Engineer: The target is a nucleotidyltransferase: MTDDRMYLQDILDRFSRIEVYTKGGKTEFLQSSLIQDGVIRCFEVIGEAVKLLSPELRQTYSDIPWRRIAGFRDVLIHNYAGINLEEVWNVVEYNLPDLKSKIVQILSK

The starting minibinder is: SKEKEKKIKEKTREKAKEFSTILIRFLMGKDKLPEEELIKKEARKMSKLVKSMTAEEIEKLFKEADEKLDYDEFTDLIVKKIEEDVKKEVLAQ

This is the structural model for those sequences.
Amino acid sequence: MTDDRMYLQDILDRFSRIEVYTKGGKTEFLQSSLIQDGVIRCFEVIGEAVKLLSPELRQTYSDIPWRRIAGFRDVLIHNYAGINLEEVWNVVEYNLPDLKSKIVQILSK
Amino acid sequence: SKEKEKKIKEKTREKAKEFSTILIRFLMGKDKLPEEELIKKEARKMSKLVKSMTAEEIEKLFKEADEKLDYDEFTDLIVKKIEEDVKKEVLAQ
Repeated sequence: MTDDRMYLQDILDRFSRIEVYTKGGKTEFLQSSLIQDGVIRCFEVIGEAVKLLSPELRQTYSDIPWRRIAGFRDVLIHNYAGINLEEVWNVVEYNLPDLKSKIVQILSK
Repeated sequence: SKEKEKKIKEKTREKAKEFSTILIRFLMGKDKLPEEELIKKEARKMSKLVKSMTAEEIEKLFKEADEKLDYDEFTDLIVKKIEEDVKKEVLAQ
């Protein structure tokens, strides 16, 4: 049993959670500290899971920007009060769908 | 004074927000520049926010964080430097 598949499942579950939290759209996200906190915590778990993936898995699927995903988590937890929430929304809207799809493909093998 | 404290707090928050914007766009953006070139470009932007550090100093720390897959120390240091710079600037007025 490989730990990598467990971490990949954690990542996928948290991407799905973000989608649920953000169903109401950008305006609701920007106005709700509850949704914002939930989304940011999900990215925290995602980034930690990425850091725990084996180097071998990260190399095999090097088209996924693992290093940058982990770094995004670092920015969020150390700079929470100074975070541009518009940019966090842009990650949800423009980065998340492609990243989630790639994780699904890995897990289907 | 309370007015200076308020100014320090607001300026620090504004600059920290600008820094986090630069870093998030670097990390999650789809820029096609080579990584080394992109790090150098973004470090120059950051040096405008952190007057006490040169672009070269920031680039070195940024590259180290990028190689380690760990931006915690880099982020923490830059935000602390922003706060120190703003405090010195406002209190010298």

Analyst: Every structure and change in binding discussed here is predicted rather than measured.

Engineer: What does Ile24Val + Val79Ser do to the binder? Ile24 rests against target Phe72, Val75 and Glu87, while Val79 grazes target Asn79.

Analyst: Predicted affinity is much lower, so the start remains the running best. No reliable pose emerges. Shortening Ile24 may leave a hydrophobic gap, but either edit could be responsible.

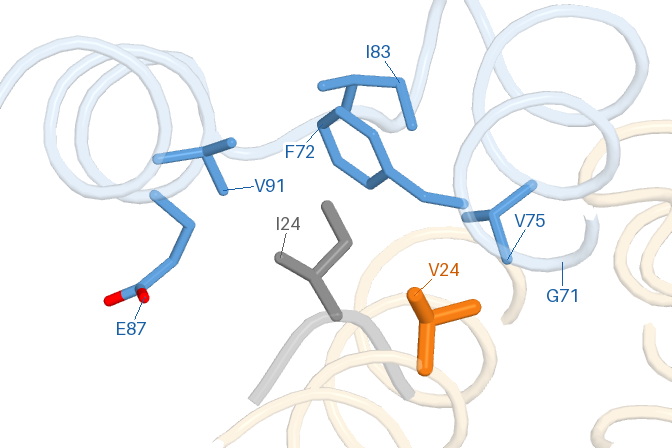
Ile24Val is overlaid on the earlier pose, old side chain gray and new orange, with target residues including Phe72, Val75 and Glu87 blue. Here and below, any dashes link polar atoms that lie close in one sampled model; the text counts only contacts that most of the models share.

Engineer: And Ala16Thr + Asp70Glu? Ala16 skims target Asn79 and Gly82, and Asp70 sits near the like-charged target Asp74.

Analyst: Predicted affinity is essentially unchanged, and neither edit is kept. Both new side chains make only marginal contact, which may be why.

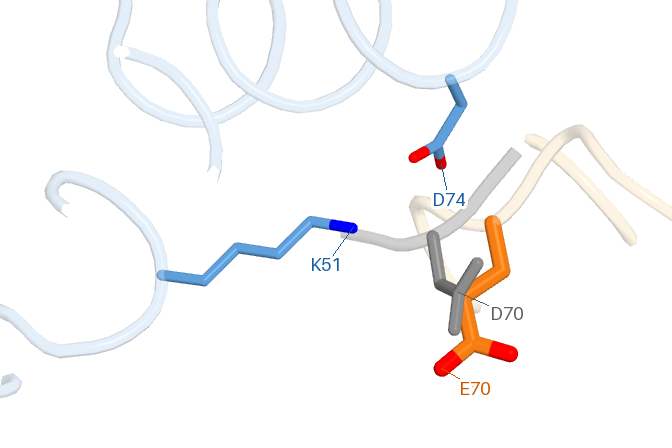
Asp70Glu is shown with target Lys51 and Asp74.

Engineer: What about Thr21Ile + Leu69Arg? Thr21 hydrogen-bonds to target Asn84 and touches Glu87; Leu69, in a loop, lies against target Arg67.

Analyst: This design underperforms badly in silico, with no dependable pose. Isoleucine cannot make threonine's side-chain hydrogen bond, and arginine could repel target Arg67. Either might hurt.

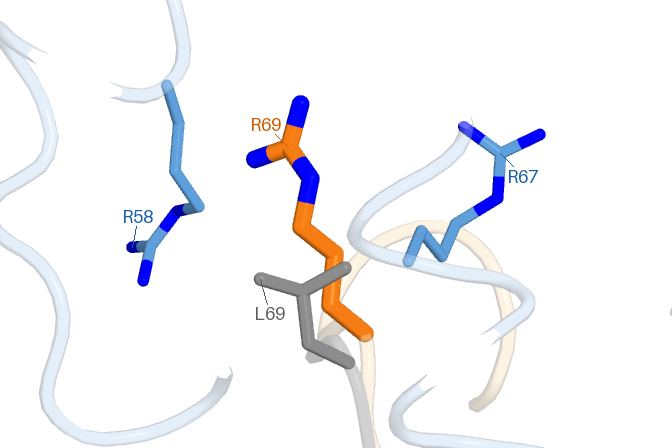
Leu69Arg is shown with target Arg58 and Arg67.

Engineer: How does Leu69Gly + Asp76Lys fare? Leu69 leans on target Arg67, and Asp76, in helix 4, hardly reaches target His78.

Analyst: Predicted affinity is higher, making this the running best. Gly69 only brushes target Arg67 and Ala70, while Lys76 settles against target His78. That packing or a more flexible loop could explain the gain.

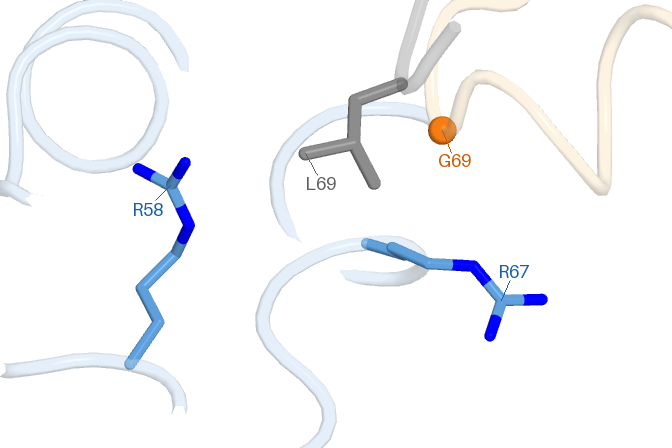
Leu69Gly appears beside target Arg58 and Arg67.

Engineer: From there, Ala16Gln + Phe26Val? Ala16 has a backbone hydrogen bond to target Asn79, and Phe26 grazes target Arg68.

Analyst: It underperforms the running best in silico. Gln16 keeps the bond, and Val26 makes a backbone bond to target Arg68. Elsewhere, binder Asp66 gains a salt bridge and Glu35 loses one. These contacts do not clearly explain the decline.

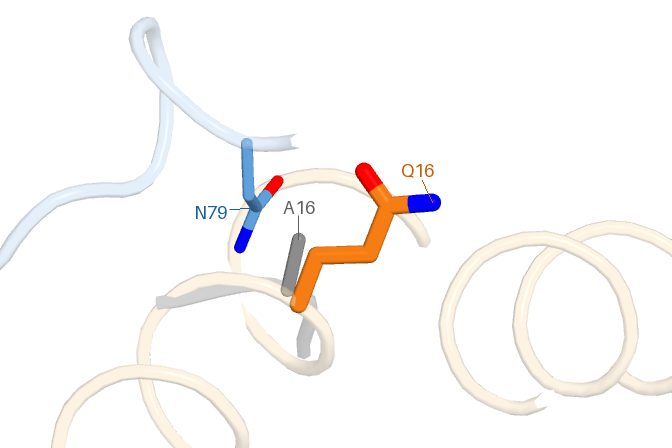
Ala16Gln is shown with target Asn79.

Engineer: Consider Lys17Ser + Met28Val. Lys17 lies along target Gly82 and Asn84. Met28 contacts target Phe72, Val91 and Asn95, with a backbone bond to the last.

Analyst: Predicted affinity is far lower. Ser17 hydrogen-bonds to the target Gly82 backbone, but binder Ser20 loses its bond there, and Val28 scarcely reaches target Val91 and Asn95. Both replacements may be too short.

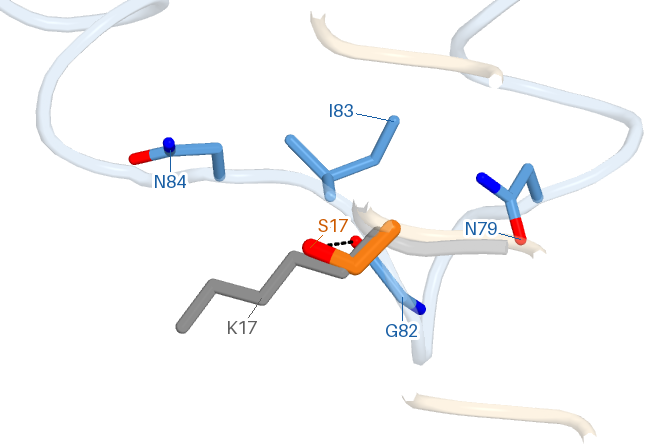
Lys17Ser appears with target Asn79, Gly82, Ile83 and Asn84.

Engineer: And Lys30Arg + Lys76Arg? Loop residue Lys30 skims target Tyr94, and Lys76 rests on target His78.

Analyst: The design roughly ties in silico, so the running best stands. Arg30 bonds to the target Tyr94 backbone and Arg76 preserves the His78 contact, while binder Ile24 loses touch with target Glu87. These small shifts may cancel.

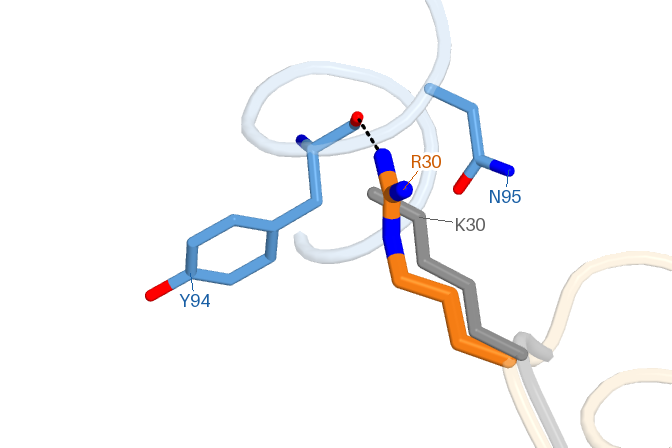
Lys30Arg is shown with target Tyr94 and Asn95.

Engineer: What of Ala16Ser + Lys76His, where the old residues meet target Asn79 and His78, respectively?

Analyst: Predicted affinity holds about level, and the edits are not kept. Ser16 loses the backbone bond to target Asn79, though binder Ser20 now touches that residue. His76 still meets target His78, suggesting that several side chains can serve there.

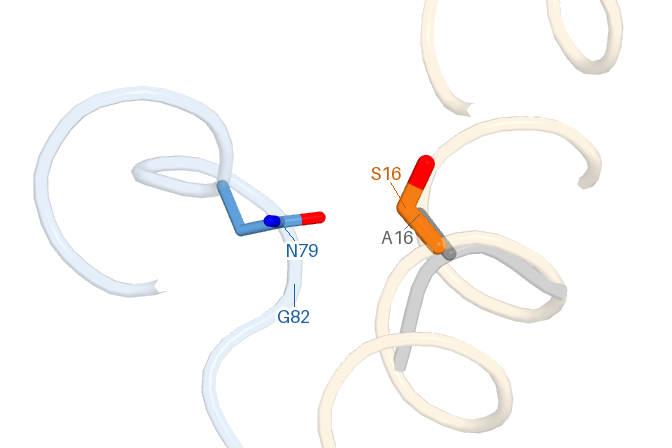
Ala16Ser appears beside target Asn79 and Gly82.

Engineer: How about Leu27Phe + Met28Val? Leu27 sits against target Arg68 and Gly71, and Met28 against target Phe72, Val91 and Asn95.

Analyst: In silico, it underperforms by a wide margin. Phe27 adds contact with target Phe72 and Val75, while Val28 loses Phe72. Both designs containing Val28 fare poorly, which hints that methionine's reach matters, although neither isolates it.

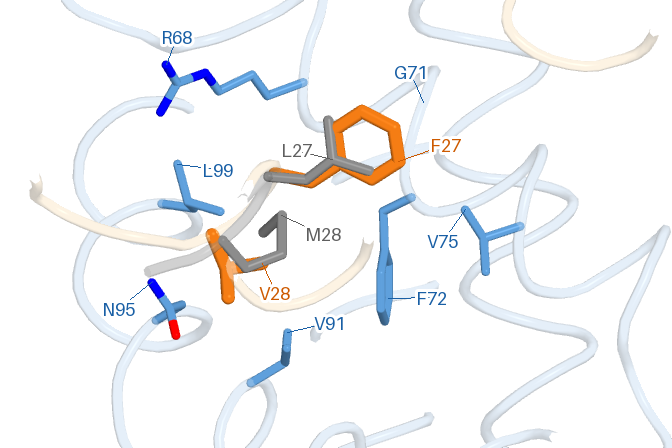
Leu27Phe + Met28Val is shown with target residues including Arg68, Phe72, Val91 and Asn95.

Engineer: And Leu27Val + Asp70His? Leu27 touches target Arg68 and Gly71; in the running best, Asp70 forms a salt bridge with target Lys51, near Asp74.

Analyst: Predicted affinity is much lower. Val27 shifts to target Phe72, His70 loses the salt bridge, and binder Tyr71 loses its packing against target Asp74. Altered packing and the missing charge pair may both contribute.

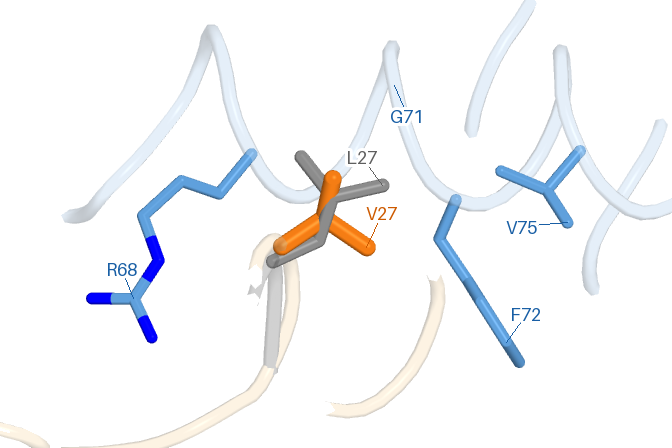
Leu27Val appears with target Arg68, Gly71, Phe72 and Val75.

Engineer: What happens with Thr21Leu + Arg25Ser? Thr21 bonds to target Asn84, and Arg25 forms a salt bridge with target Glu87.

Analyst: The design heavily underperforms in silico. Leu21 touches target Asn84 and Glu87 without the hydrogen bond, and Ser25 hardly reaches Glu87. This patch probably prefers polar partners.

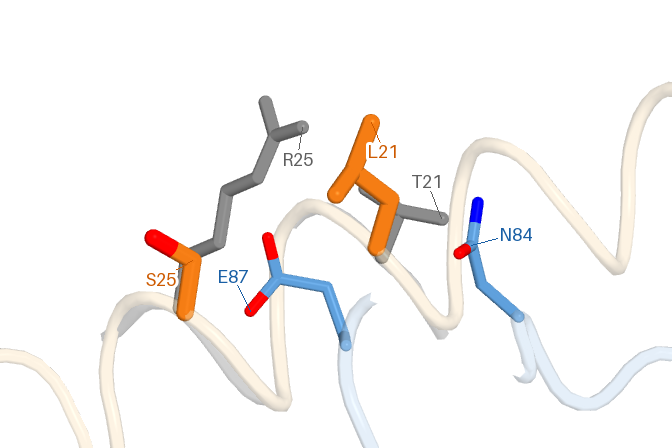
Thr21Leu + Arg25Ser is shown with target Asn84 and Glu87.

Engineer: Take Leu27Val + Glu35Asp. Leu27 meets target Arg68 and Gly71, while Glu35, in helix 2, pairs with target Arg67.

Analyst: Predicted affinity is lower. Val27 retains those contacts and adds target Phe72, and Asp35 pairs with target Arg68 instead. The contacts offer no clear cause, though valine generally suits helices less well than leucine.

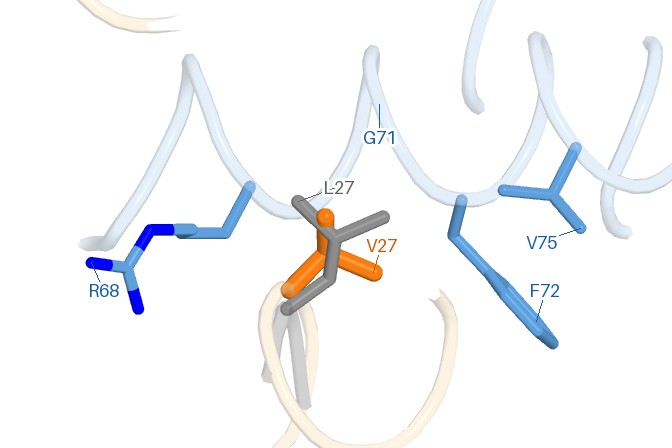
Leu27Val is drawn among target Arg68, Gly71, Phe72 and Val75.

Engineer: And Arg25Tyr + Glu35Arg? The old residues form salt bridges with target Glu87 and Arg67, respectively.

Analyst: Predicted affinity is far lower. Tyr25 finds no stable contact, Arg35 puts positive charge near target Arg68, and binder Asp66 loses its bridge to target Arg67. Poorer charge matching is the likely cause.

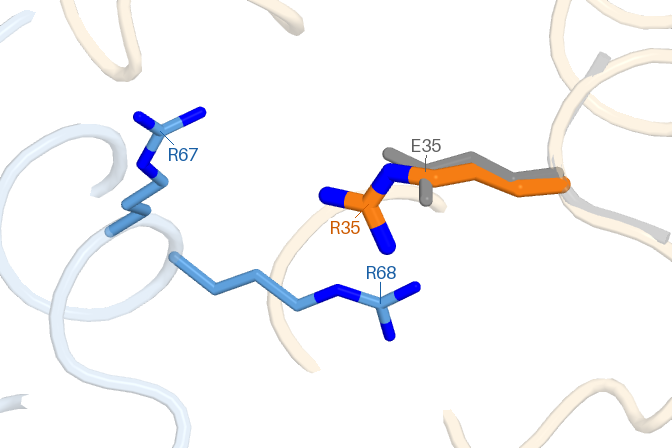
Glu35Arg appears beside target Arg67 and Arg68.

Engineer: What about Lys17Arg + Leu27Pro? Lys17 contacts target Gly82 and Asn84, and Leu27 contacts target Arg68 and Gly71.

Analyst: It underperforms sharply in silico. Arg17 merely skims the target loop, and Pro27 keeps only target Arg68. Proline lacks a backbone amide hydrogen and may distort helix 1, though its effect is not isolated.

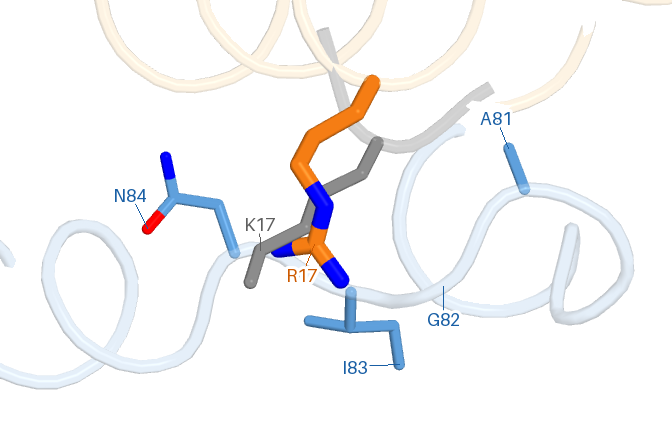
Lys17Arg is shown with target Ala81, Gly82, Ile83 and Asn84.

Engineer: How does Asp66Lys + Asp72Thr do? Asp66, in helix 3, has a salt bridge and backbone bond to target Arg67. Asp72 bonds to target His78 and Asp74, close to the latter's negative charge.

Analyst: It outperforms in silico and becomes the running best. Lys66 only grazes target Arg67, while Thr72 hydrogen-bonds to target Asp74 and rests on His78. Relieving repulsion at Asp74 plausibly outweighs the lost salt bridge, but neither edit can take sole credit.

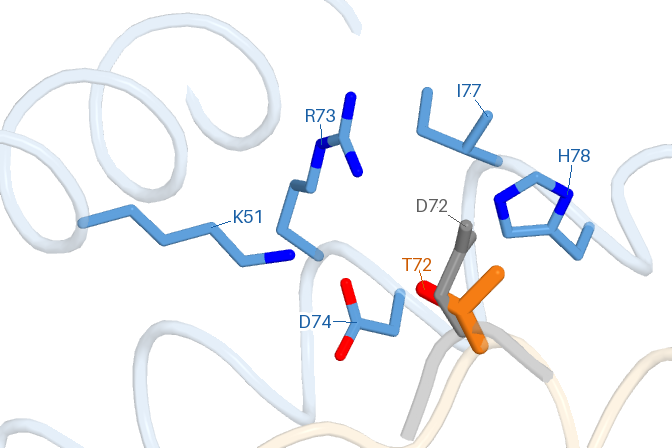
Asp72Thr appears with target residues including Arg73, Asp74 and His78.

Engineer: On that background, Arg25Tyr alone? Arg25 still pairs with target Glu87.

Analyst: Predicted affinity is lower. Tyr25 makes no lasting target contact. With no accompanying edit, this points to the value of arginine's salt bridge and packing.

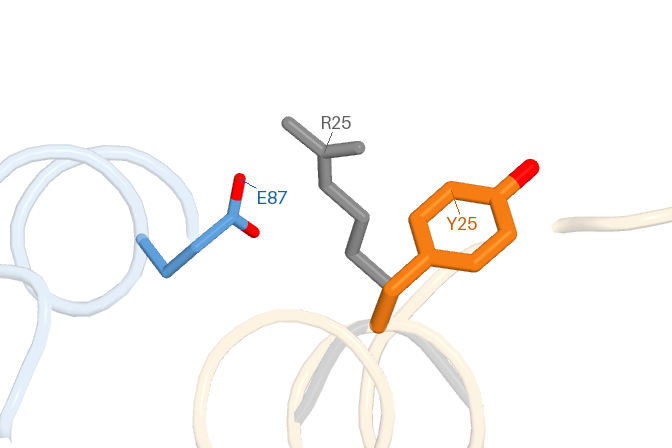
Arg25Tyr is shown with target Glu87.

Engineer: And Tyr71Leu + Thr72Asp? Tyr71 lies on target Gly71 with a backbone bond to Asp74; Thr72 meets target Asp74 and His78.

Analyst: The design greatly underperforms in silico. Leu71 keeps tyrosine's contacts, while Asp72 bonds to target His78 but again puts negative charge beside Asp74. That fits the repulsion idea, although losing the aromatic ring may also matter.

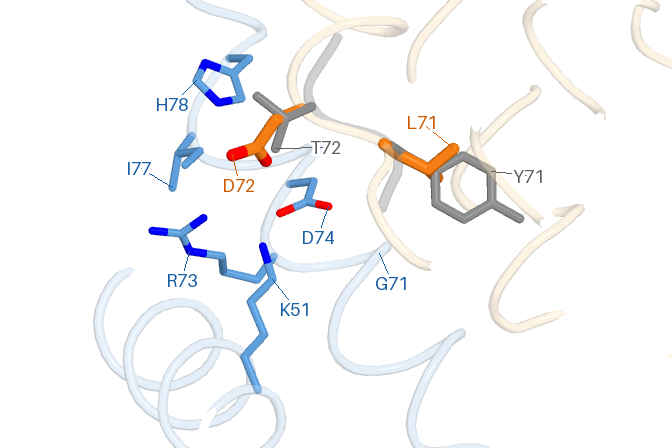
Tyr71Leu + Thr72Asp appears with target residues including Gly71, Asp74 and His78.

Engineer: What does Leu23Met do? Leu23, in helix 1, sits against target Val75.

Analyst: Predicted affinity is higher, and this becomes the running best. Met23 still touches target Val75. Binder Ser20 and Lys66 gain hydrogen bonds to target Asn84 and Arg67, while binder Ile24 loses contact with Val75 and Lys30 its bond to target Tyr94. Flexible methionine may let the helix settle more favorably.

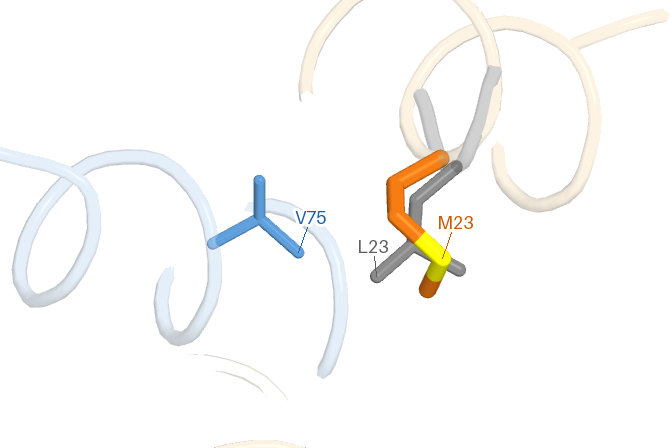
Leu23Met is shown with target Val75.

Engineer: Which design is best overall?

Analyst: The one carrying Leu23Met + Asp66Lys + Leu69Gly + Asp72Thr + Asp76Lys, whose predicted affinity is far higher than the start's: SKEKEKKIKEKTREKAKEFSTIMIRFLMGKDKLPEEELIKKEARKMSKLVKSMTAEEIEKLFKEAKEKGDYTEFTKLIVKKIEEDVKKEVLAQ

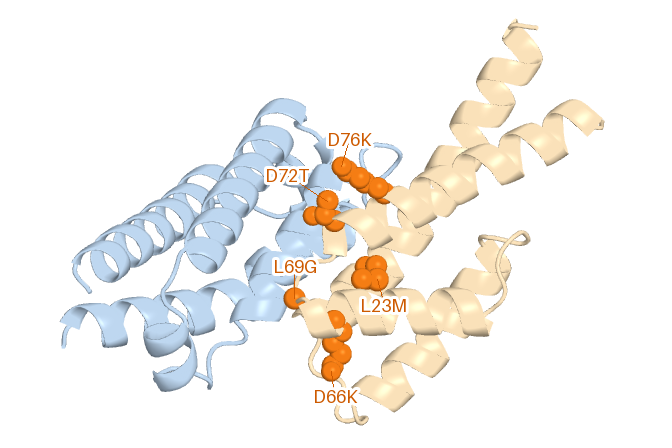
The final complex shows the target pale blue and the binder pale orange, with side chains that differ from the start as orange spheres.

Engineer: What does this target want from a binder?

Analyst: The predictions favor a hydrophobic face on helix 1: Met23 on target Val75, Ile24 on target Phe72, Leu27 on target Arg68 and Gly71, and a long Met28 reaching target Phe72, Val91 and Asn95. Beside it, they favor Lys17 along the target loop, Thr21 hydrogen-bonding to target Asn84, and a positive Arg25 paired with target Glu87.

On helix 4, they favor Tyr71 over target Gly71, a neutral, polar Thr72 beside target Asp74, and lysine, arginine or histidine at position 76 against target His78. They disfavor designs that shorten the hydrophobic side chains, put proline in helix 1, give up the polar pairings at positions 21 and 25, or add like charge near target Arg68 or Asp74. Only the preferences at binder positions 23 and 25 rest on single edits; the others are inferred from pairs.